Student: One residue on the target catches my eye: a glutamate at the start of a helix, with an arginine from the binder reaching for it. The target is the guanine nucleotide exchange domain of the translation elongation factor EF1B beta/delta subunit from Dictyostelium, and the binder is a nanobody.
The target's sequence: MTGKISIVFRVSPLDEETDIKEVESKVRSITKEGLLWGDSKIEPVFGDIKLLKILAVIDSSVSVEDIEQEISDFDDLVQSVTCENMSLI
The starting nanobody: QVQLVESGGGLVQAGGSLRLSCAASGSLSGVNFMGWYRQAPGKQRELVAAINSRGMIGYADSVKGRFTLSRDNAKNTVYLQMNSLKPEDTAVYYCNVYKRREYWGQGTQVTVSS

Computed backbone of the complex, before any changes:
């Protein structure tokens, strides 16, 4: 099917004590019709602080803002989320 | 309710340019997704350029560097500037908007001759 959209979400953990793998697991637990999670990378930022970059493939009906809000609502694990890199596939 | 009307299609020689317009009868503010699709005879409709509610713009690999999508909310109009056109760009181009539901224009024909 043509018309799929890929977006990378950049997720910052709450603090240095936050397990980035737990962050990834919670993000992947988000399910929506038209949303598929893809590959991710864990990037060191400074010292022991890491962040998560995770790919989502979405249909045009899926709201990026809704996904960002759901990620932000993990307020015991997530400090911030932004989206970057939009590609058409 | 949103109604979409495309214009700007036509016949152009390879290497030429066209600018497609998609005029909307309703406000384009708050839309989740706006895009340009194209469909060549016997082929599936493909998404070539899109913008989301965050203002992020994406292009299909086949058109990157040649096509530029823009939006003028004051005029309720979405544009597709198509440069360096190739015969393989020949297709009917459709404007598509998702705002709580999906809306399509009627399409405008683009024909690129060699």
Which residues are these, and what surrounds them?

Tutor: The glutamate is the target's Glu65, and the arginine is the nanobody's Arg54, in its second binding loop, CDR2. Both chains are numbered straight through from their first residue. Arg54 forms salt bridges with Glu65 and Glu68. Beside that acidic helix lies the target's polar loop, Ser60 to Ser63, which meets Asn32 and Phe33 of CDR1 and Tyr98 of CDR3. Beyond it, strands offer greasier residues such as Ile5, Met86 and Leu88. Every structure here is a computer model, and every verdict on binding is a prediction from such models, not a laboratory result.

Student: Take p.Tyr59Gly first. Tyr59 sits in CDR2 and only grazes the target's Leu88. What happens when its side chain is removed?

Tutor: This mutant is predicted to bind far worse than the starting design, so Tyr59 stays. The model finds no reliable placement for it, which leaves no new contacts to read. Losing a large aromatic side chain may matter, but so light a touch on Leu88 doesn't explain so large a drop.

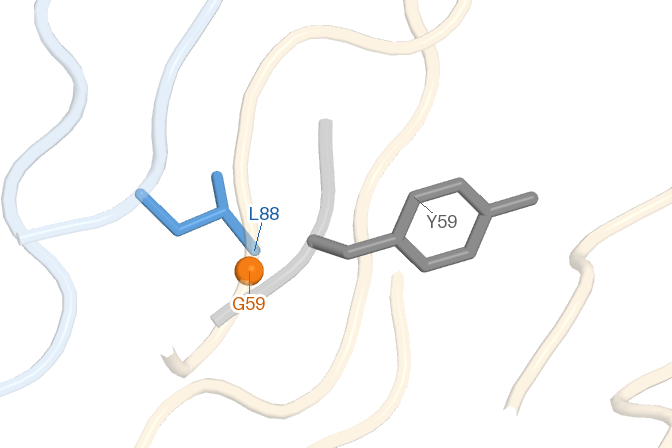
Close-up of p.Tyr59Gly laid onto the earlier design's pose, with the old side chain in gray, the new residue in orange and the target's Leu88 in blue. In every panel, a dashed line is a polar contact in that particular model; the description keeps to bonds found in a majority of the models.

Student: Next is p.Glu102Met, in CDR3. Glu102 is charged and lightly meets the target's Ser60; methionine is greasy and uncharged.

Tutor: It is predicted to bind worse than the best design so far, which is still the starting one. Again the modelled pose can't be trusted. A greasy side chain may suit the polar neighborhood of Ser60 less well, though the original contact is too slight to settle the matter.

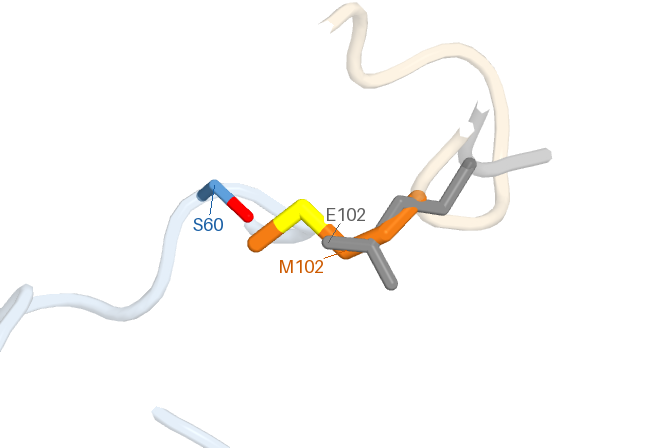
Close-up of p.Glu102Met laid onto the earlier design's pose, with the target's Ser60.

Student: Now a triple mutant in CDR2: p.Ser53Gly + p.Arg54Ser + p.Gly58Ala. Ser53 lightly meets Glu65. Arg54 has its salt bridges to Glu65 and Glu68 and also lies against Cys83. Gly58 skims Met86 and Leu88.

Tutor: The prediction is far worse binding, and none of the three is kept. No dependable pose emerges. Serine can't replace arginine's positive charge opposite two glutamates, which is a likely part of the loss, but three mutations made together can't be judged one by one.

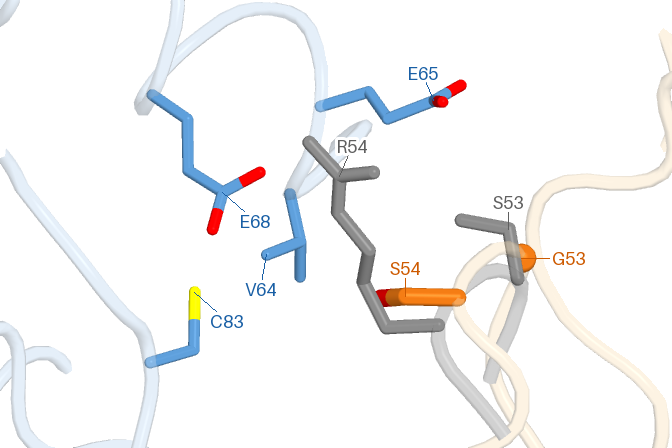
Close-up of p.Ser53Gly and p.Arg54Ser, with the target's Val64, Glu65, Glu68 and Cys83.

Student: What about p.Phe33His in CDR1? Phe33 rests against the target's Ile5 and Ser60. Histidine keeps a ring but is more polar.

Tutor: That swap is predicted to bind far worse than the best design so far, and Phe33 remains. The model is unsure where the mutant would sit. Since this is a single mutation, the effect belongs to position 33: a polar ring is probably a poorer partner for greasy Ile5.

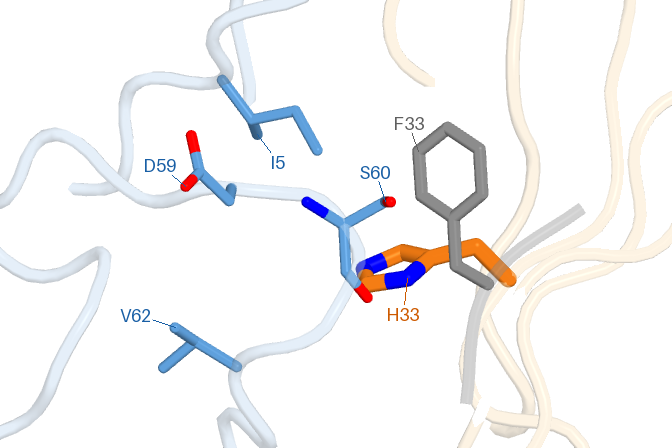
Close-up of p.Phe33His laid onto the earlier design's pose, with the target's Ile5, Asp59, Ser60 and Val62.

Student: In p.Gly58Met, a residue with no side chain gains a long greasy one, near the target's Met86 and Leu88. Does the extra surface count for anything?

Tutor: Not according to the prediction, which is far worse binding; Gly58 is retained. With no trustworthy pose, the cause stays open, but a bulky side chain may simply be too large for this spot.

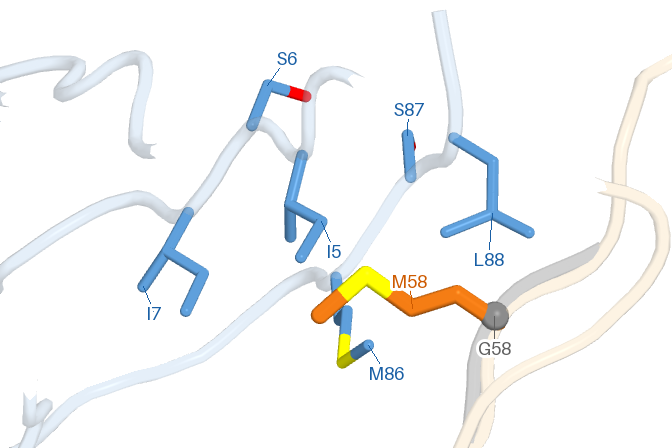
Close-up of p.Gly58Met laid onto the earlier design's pose, with the target's Ile5, Ser6, Ile7, Met86, Ser87 and Leu88.

Student: Another triple: p.Asn32Gln + p.Ser53Leu + p.Met56Asn. Asn32 hydrogen-bonds to the backbone of Ser60 and Val62 and touches Ser63. Ser53 brushes Glu65. Met56, in CDR2, lies along Cys83, Glu84, Asn85 and Met86.

Tutor: This mutant too is predicted to bind far worse, so all three original residues stay. No placement is convincing. Swapping greasy Met56 for polar asparagine could weaken the contact with the strand, but either of the other mutations might be to blame instead.

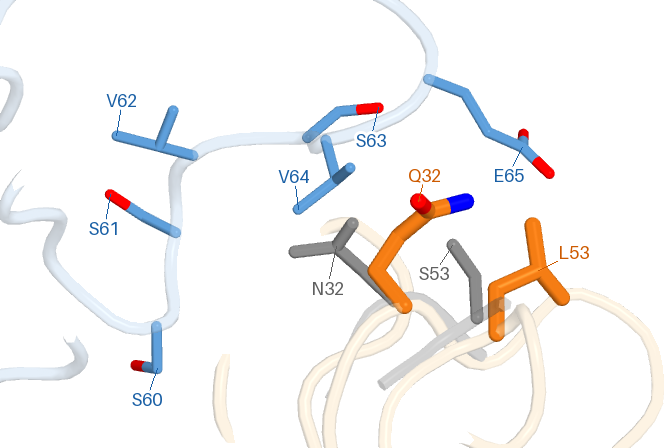
Close-up of p.Asn32Gln and p.Ser53Leu laid onto the earlier design's pose, with the target's Ser60, Ser61, Val62, Ser63, Val64 and Glu65.

Student: Then p.Ala50Tyr, also in CDR2. Ala50 is small and sits against Leu88. Tyrosine would bring a large aromatic ring.

Tutor: It is predicted to bind worse than the best design so far, and Ala50 is kept. The pose is uncertain here as well. Tyrosine's size is the likeliest problem, if the space beside Leu88 suits only a small residue.

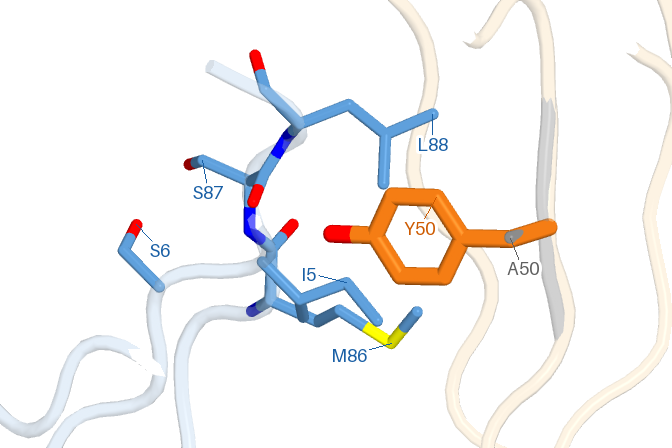
Close-up of p.Ala50Tyr laid onto the earlier design's pose, with the target's Ile5, Ser6, Met86, Ser87 and Leu88.

Student: p.Asn32Asp is subtler. The side chain stays about the same size but becomes negative, at the position that hydrogen-bonds to the backbone of Ser60 and Val62.

Tutor: Worse binding is predicted, and Asn32 stays. New contacts can't be read with confidence. Because size hardly changes, the added negative charge is the natural suspect.

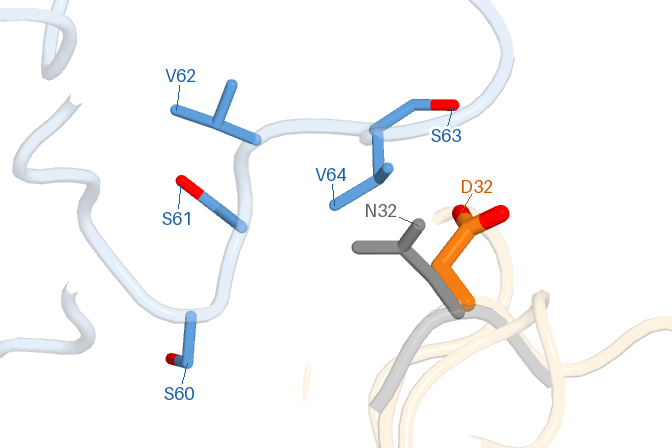
Close-up of p.Asn32Asp, with the target's Ser60, Ser61, Val62, Ser63 and Val64.

Student: Now a single mutation at the position beside Arg54: p.Ser53Asn. Serine has only a light contact with Glu65, and asparagine is longer but still polar.

Tutor: This one is predicted to bind better than the starting design, and it becomes the best design so far. Asn53 hydrogen-bonds to Ser63 and to the backbone of Glu65, and lies against Glu65 too. Nearby, Asn32 gains a hydrogen bond to the backbone of Ser61, while Asn52 and Arg54 both reach Val64. The extra length probably lets a polar side chain reach partners that serine misses.

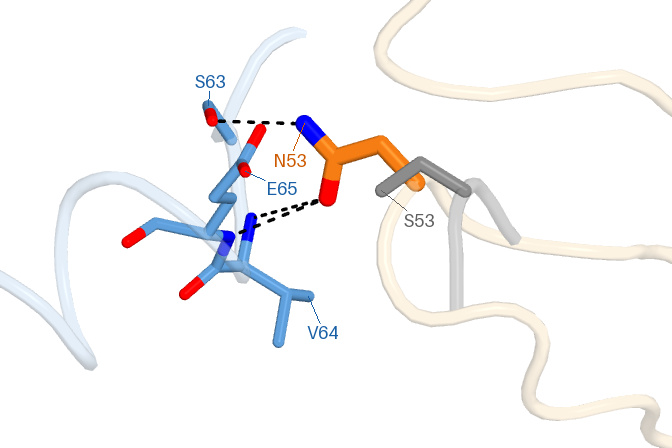
Close-up of p.Ser53Asn, with the target's Ser63, Val64 and Glu65.

Student: Keeping Asn53, the next mutant is p.Asn32Thr + p.Tyr98Asn + p.Arg100Gly. Asn32 now hydrogen-bonds to the backbone of Ser61 and touches Ser63. Tyr98 rests on Ser60 and Ser61. Arg100, in CDR3, has no steady contact with the target.

Tutor: Together they are predicted to bind better, and all three are carried forward. Thr32 hydrogen-bonds to the backbone of Ser60 and covers Ser61, Val62 and Ser63. Asn98 keeps its place against Ser60 and Ser61 and adds a hydrogen bond to Ser60. Gly100 still touches nothing, and Ala50 loses Leu88. Small polar side chains may suit this serine-rich loop, though the gain can't be assigned to any one mutation.

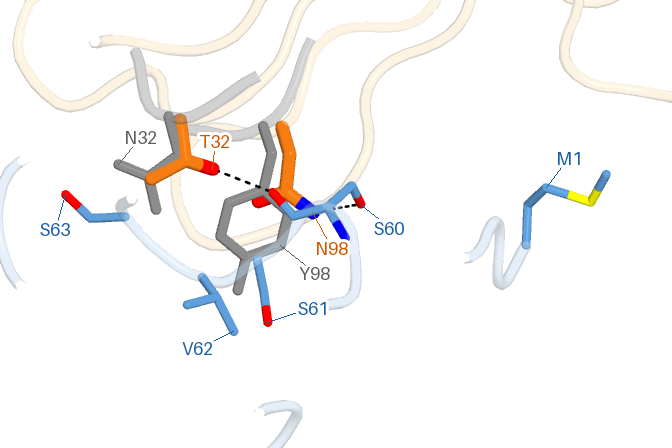
Close-up of p.Asn32Thr and p.Tyr98Asn, with the target's Met1, Ser60, Ser61, Val62 and Ser63.

Student: Suppose three positions return to their starting residues while Gly100 stays: p.Thr32Asn + p.Asn53Ser + p.Asn98Tyr. Thr32 and Asn98 have the contacts you just described, and Asn53 now hydrogen-bonds to Ser63 and to the backbone of Val64 and Glu65.

Tutor: The result is predicted to bind far worse than the best design so far, so Thr32, Asn53 and Asn98 all stay. Asn32 keeps only a hydrogen bond to the backbone of Ser60, Ser53 has one to Glu65, and Tyr98 touches just Ser61. Ala50 regains Leu88, but Asn52 loses Val64, Arg54 loses its packing against Glu68, and Met56 loses Asn85. Thinner contact with the serine loop may explain the fall, with the blame shared in unknown proportions.

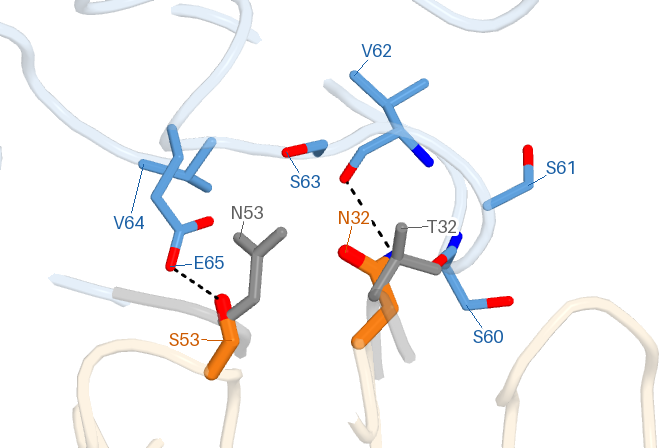
Close-up of p.Thr32Asn and p.Asn53Ser, with the target's Ser60, Ser61, Val62, Ser63, Val64 and Glu65.

Student: Back at position 53, p.Asn53Asp swaps a neutral side chain for a negative one of similar size. It has the same hydrogen bonds to consider, and Glu65 is close by.

Tutor: Here the prediction is far better binding, and Asp53 enters the best design so far. It keeps the hydrogen bonds to Ser63 and to the backbone of Val64 and Glu65, and lies against Ser63 and Glu65. Its charge is near the like charge of Glu65, which should count against it. Charged groups can form stronger hydrogen bonds, which may outweigh that cost, but the contacts alone don't account for so large a gain.

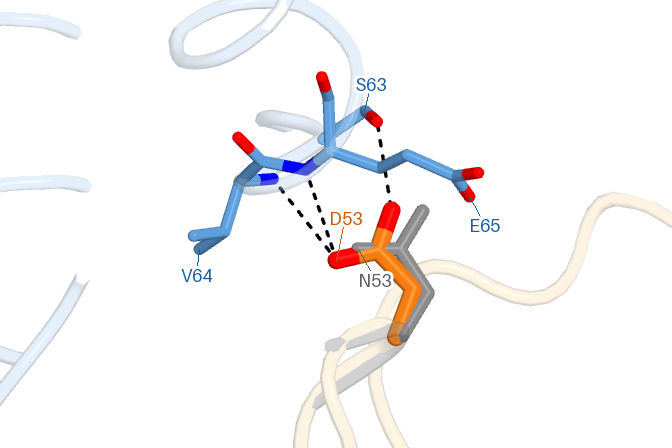
Close-up of p.Asn53Asp, with the target's Ser63, Val64 and Glu65.

Student: And p.Asp53Gly? It removes that side chain altogether, along with its hydrogen bonds and its closeness to Glu65's charge.

Tutor: Far worse binding is predicted, and Asp53 stays. Gly53 merely skims Glu65. Thr32 also loses its hydrogen bond to the backbone of Ser60 and its contacts with Ser61 and Val62, while Leu47 gains Ile5 and Ala50 gains Leu88. The likely reason is plain: glycine has no side chain with which to make those hydrogen bonds.

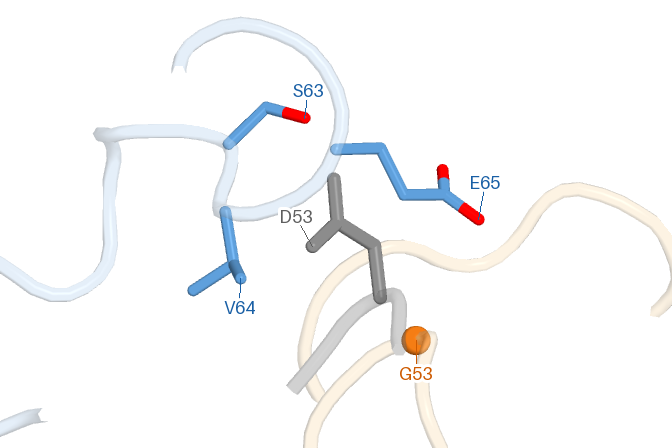
Close-up of p.Asp53Gly, with the target's Ser63, Val64 and Glu65.

Student: p.Ile57Glu makes a drastic change of character in CDR2, from greasy to negative. Ile57 has only a faint contact with Met86.

Tutor: Predicted binding is about the same, and the mutation isn't carried forward. Glu57 meets Met86 just as faintly, and Met56 loses Glu84. With so little contact before or after, this position probably has little say in binding.

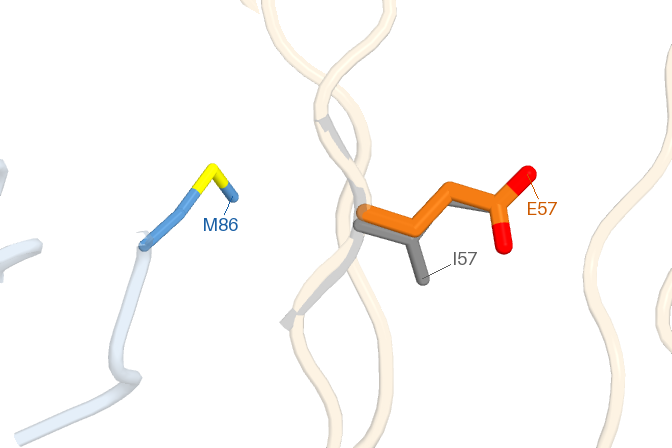
Close-up of p.Ile57Glu, with the target's Met86.

Student: The next pair is p.Phe33Leu + p.Asn96Ser. Phe33 still lies against Ile5 and Ser60, and Asn96, in CDR3, has no steady contact with the target.

Tutor: The pair is predicted to bind better than the best design so far, and both mutations are kept. Leu33 holds on to Ile5 and Ser60, and Ser96 remains without a contact. The backbone of Arg45 gains a hydrogen bond to Thr2, Ala50 meets Leu88 again, and Met56 gives up Asn85. Leucine probably works at 33 because it is still greasy, but how the two mutations share the gain is unknown.

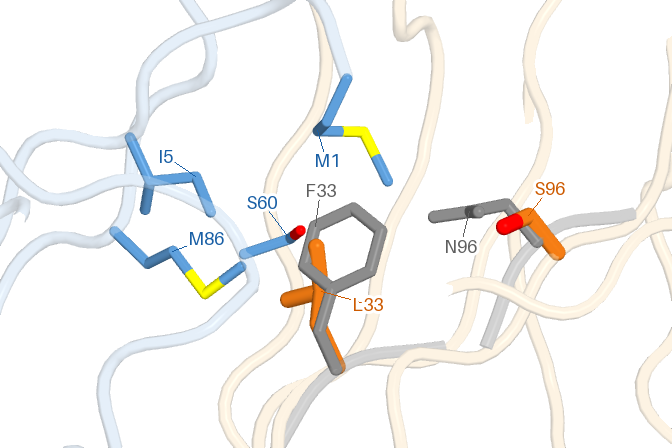
Close-up of p.Phe33Leu and p.Asn96Ser, with the target's Met1, Ile5, Ser60 and Met86.

Student: From there, p.Leu33Ser + p.Tyr59Arg puts a small polar residue against Ile5 and Ser60, and a positive one where Tyr59 lightly meets Leu88.

Tutor: That mutant is predicted to bind far worse, so Leu33 and Tyr59 stay. Its pose is unreliable. Serine offers Ile5 little greasy surface, a likely handicap, but the arginine may be harmful as well.

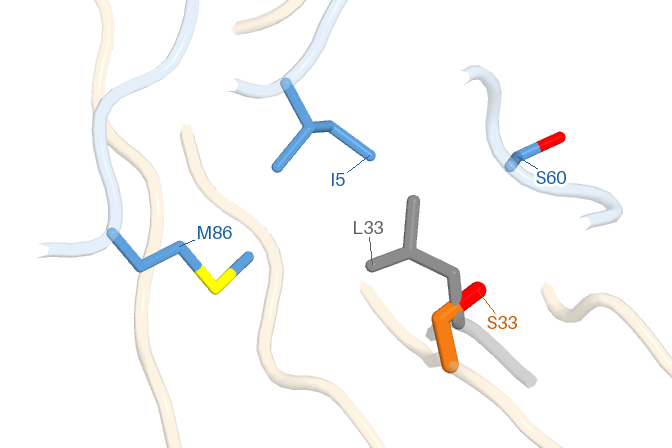
Close-up of p.Leu33Ser laid onto the earlier design's pose, with the target's Ile5, Ser60 and Met86.

Student: One more triple: p.Asp53Gly + p.Arg54Ser + p.Asn98Tyr. Asp53 has its hydrogen bonds to Ser63 and to the backbone of Val64 and Glu65. Arg54 has a salt bridge with Glu68 and lies against Val64 and Glu65. Asn98 hydrogen-bonds to Ser60.

Tutor: Far worse binding is predicted, and all three are rejected. Gly53 only skims Glu65, Ser54 makes a hydrogen bond to Glu68 in place of the salt bridge, and Tyr98 touches Ser61 alone. Thr32 again loses Ser60's backbone, Ser61 and Val62. Losing Asp53's hydrogen bonds probably contributes, since p.Asp53Gly alone was also predicted to be far worse; the shares of the other two are unknown.

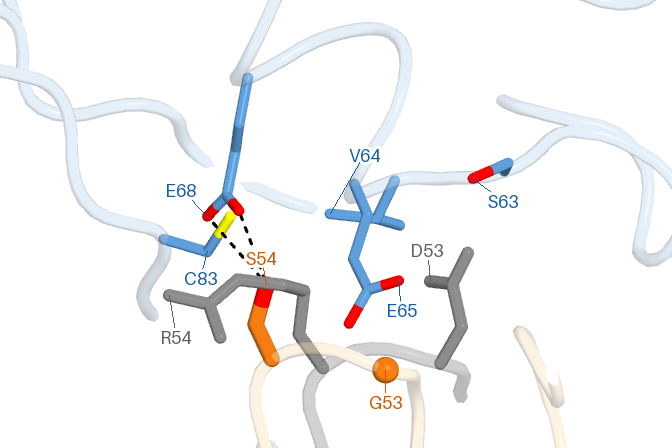
Close-up of p.Asp53Gly and p.Arg54Ser, with the target's Ser63, Val64, Glu65, Glu68 and Cys83.

Student: So which design comes out on top overall?

Tutor: The one that gained p.Phe33Leu + p.Asn96Ser. Relative to the start it carries p.Asn32Thr + p.Phe33Leu + p.Ser53Asp + p.Asn96Ser + p.Tyr98Asn + p.Arg100Gly, and it is predicted to bind far better.
The final nanobody: QVQLVESGGGLVQAGGSLRLSCAASGSLSGVTLMGWYRQAPGKQRELVAAINDRGMIGYADSVKGRFTLSRDNAKNTVYLQMNSLKPEDTAVYYCSVNKGREYWGQGTQVTVSS

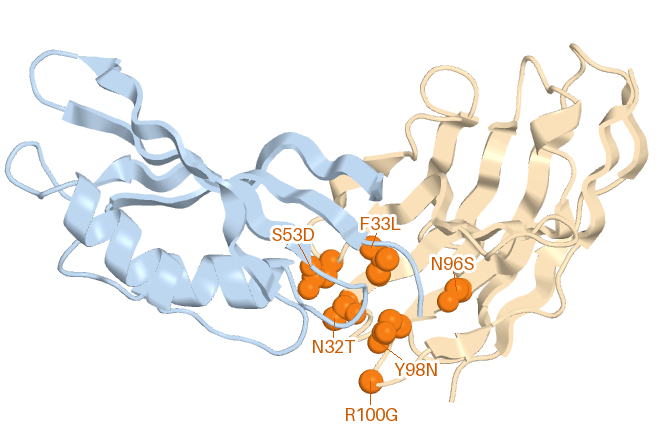
The whole final complex, with the target in pale blue, the binder in pale orange, and the side chains that differ from the start as orange spheres.

Student: What, then, does this target want from a binder?

Tutor: The predictions favor a polar grip on the serine loop and the start of the helix, with greasy contacts alongside. Position 53 has the clearest evidence: aspartate ranks above asparagine, asparagine above serine, and glycine is a poor choice. Position 33 wants a greasy side chain, leucine or phenylalanine; histidine fails alone, and serine fails in company. At 32, a small neutral polar residue looks best. Threonine is in the final design, though never tested alone, and aspartate is less favored than asparagine.

Arginine at 54 suits the acidic pair Glu65 and Glu68. Both mutants that lose it are predicted to be far worse, but each carries other mutations. Asparagine at 98 can hydrogen-bond to Ser60, yet its own share is likewise unproven. Met56 and Leu47 supply greasy contact near the strands, with less direct evidence.

As for what to avoid, the predictions speak against bulk at 50 and 58, against replacing Tyr59 with glycine, and against replacing Glu102 with methionine. Position 57 seems indifferent, at least to glutamate. And a negative charge is no simple rule here: it is favored at 53 but not at 32, so each position has to be judged by its own neighbors.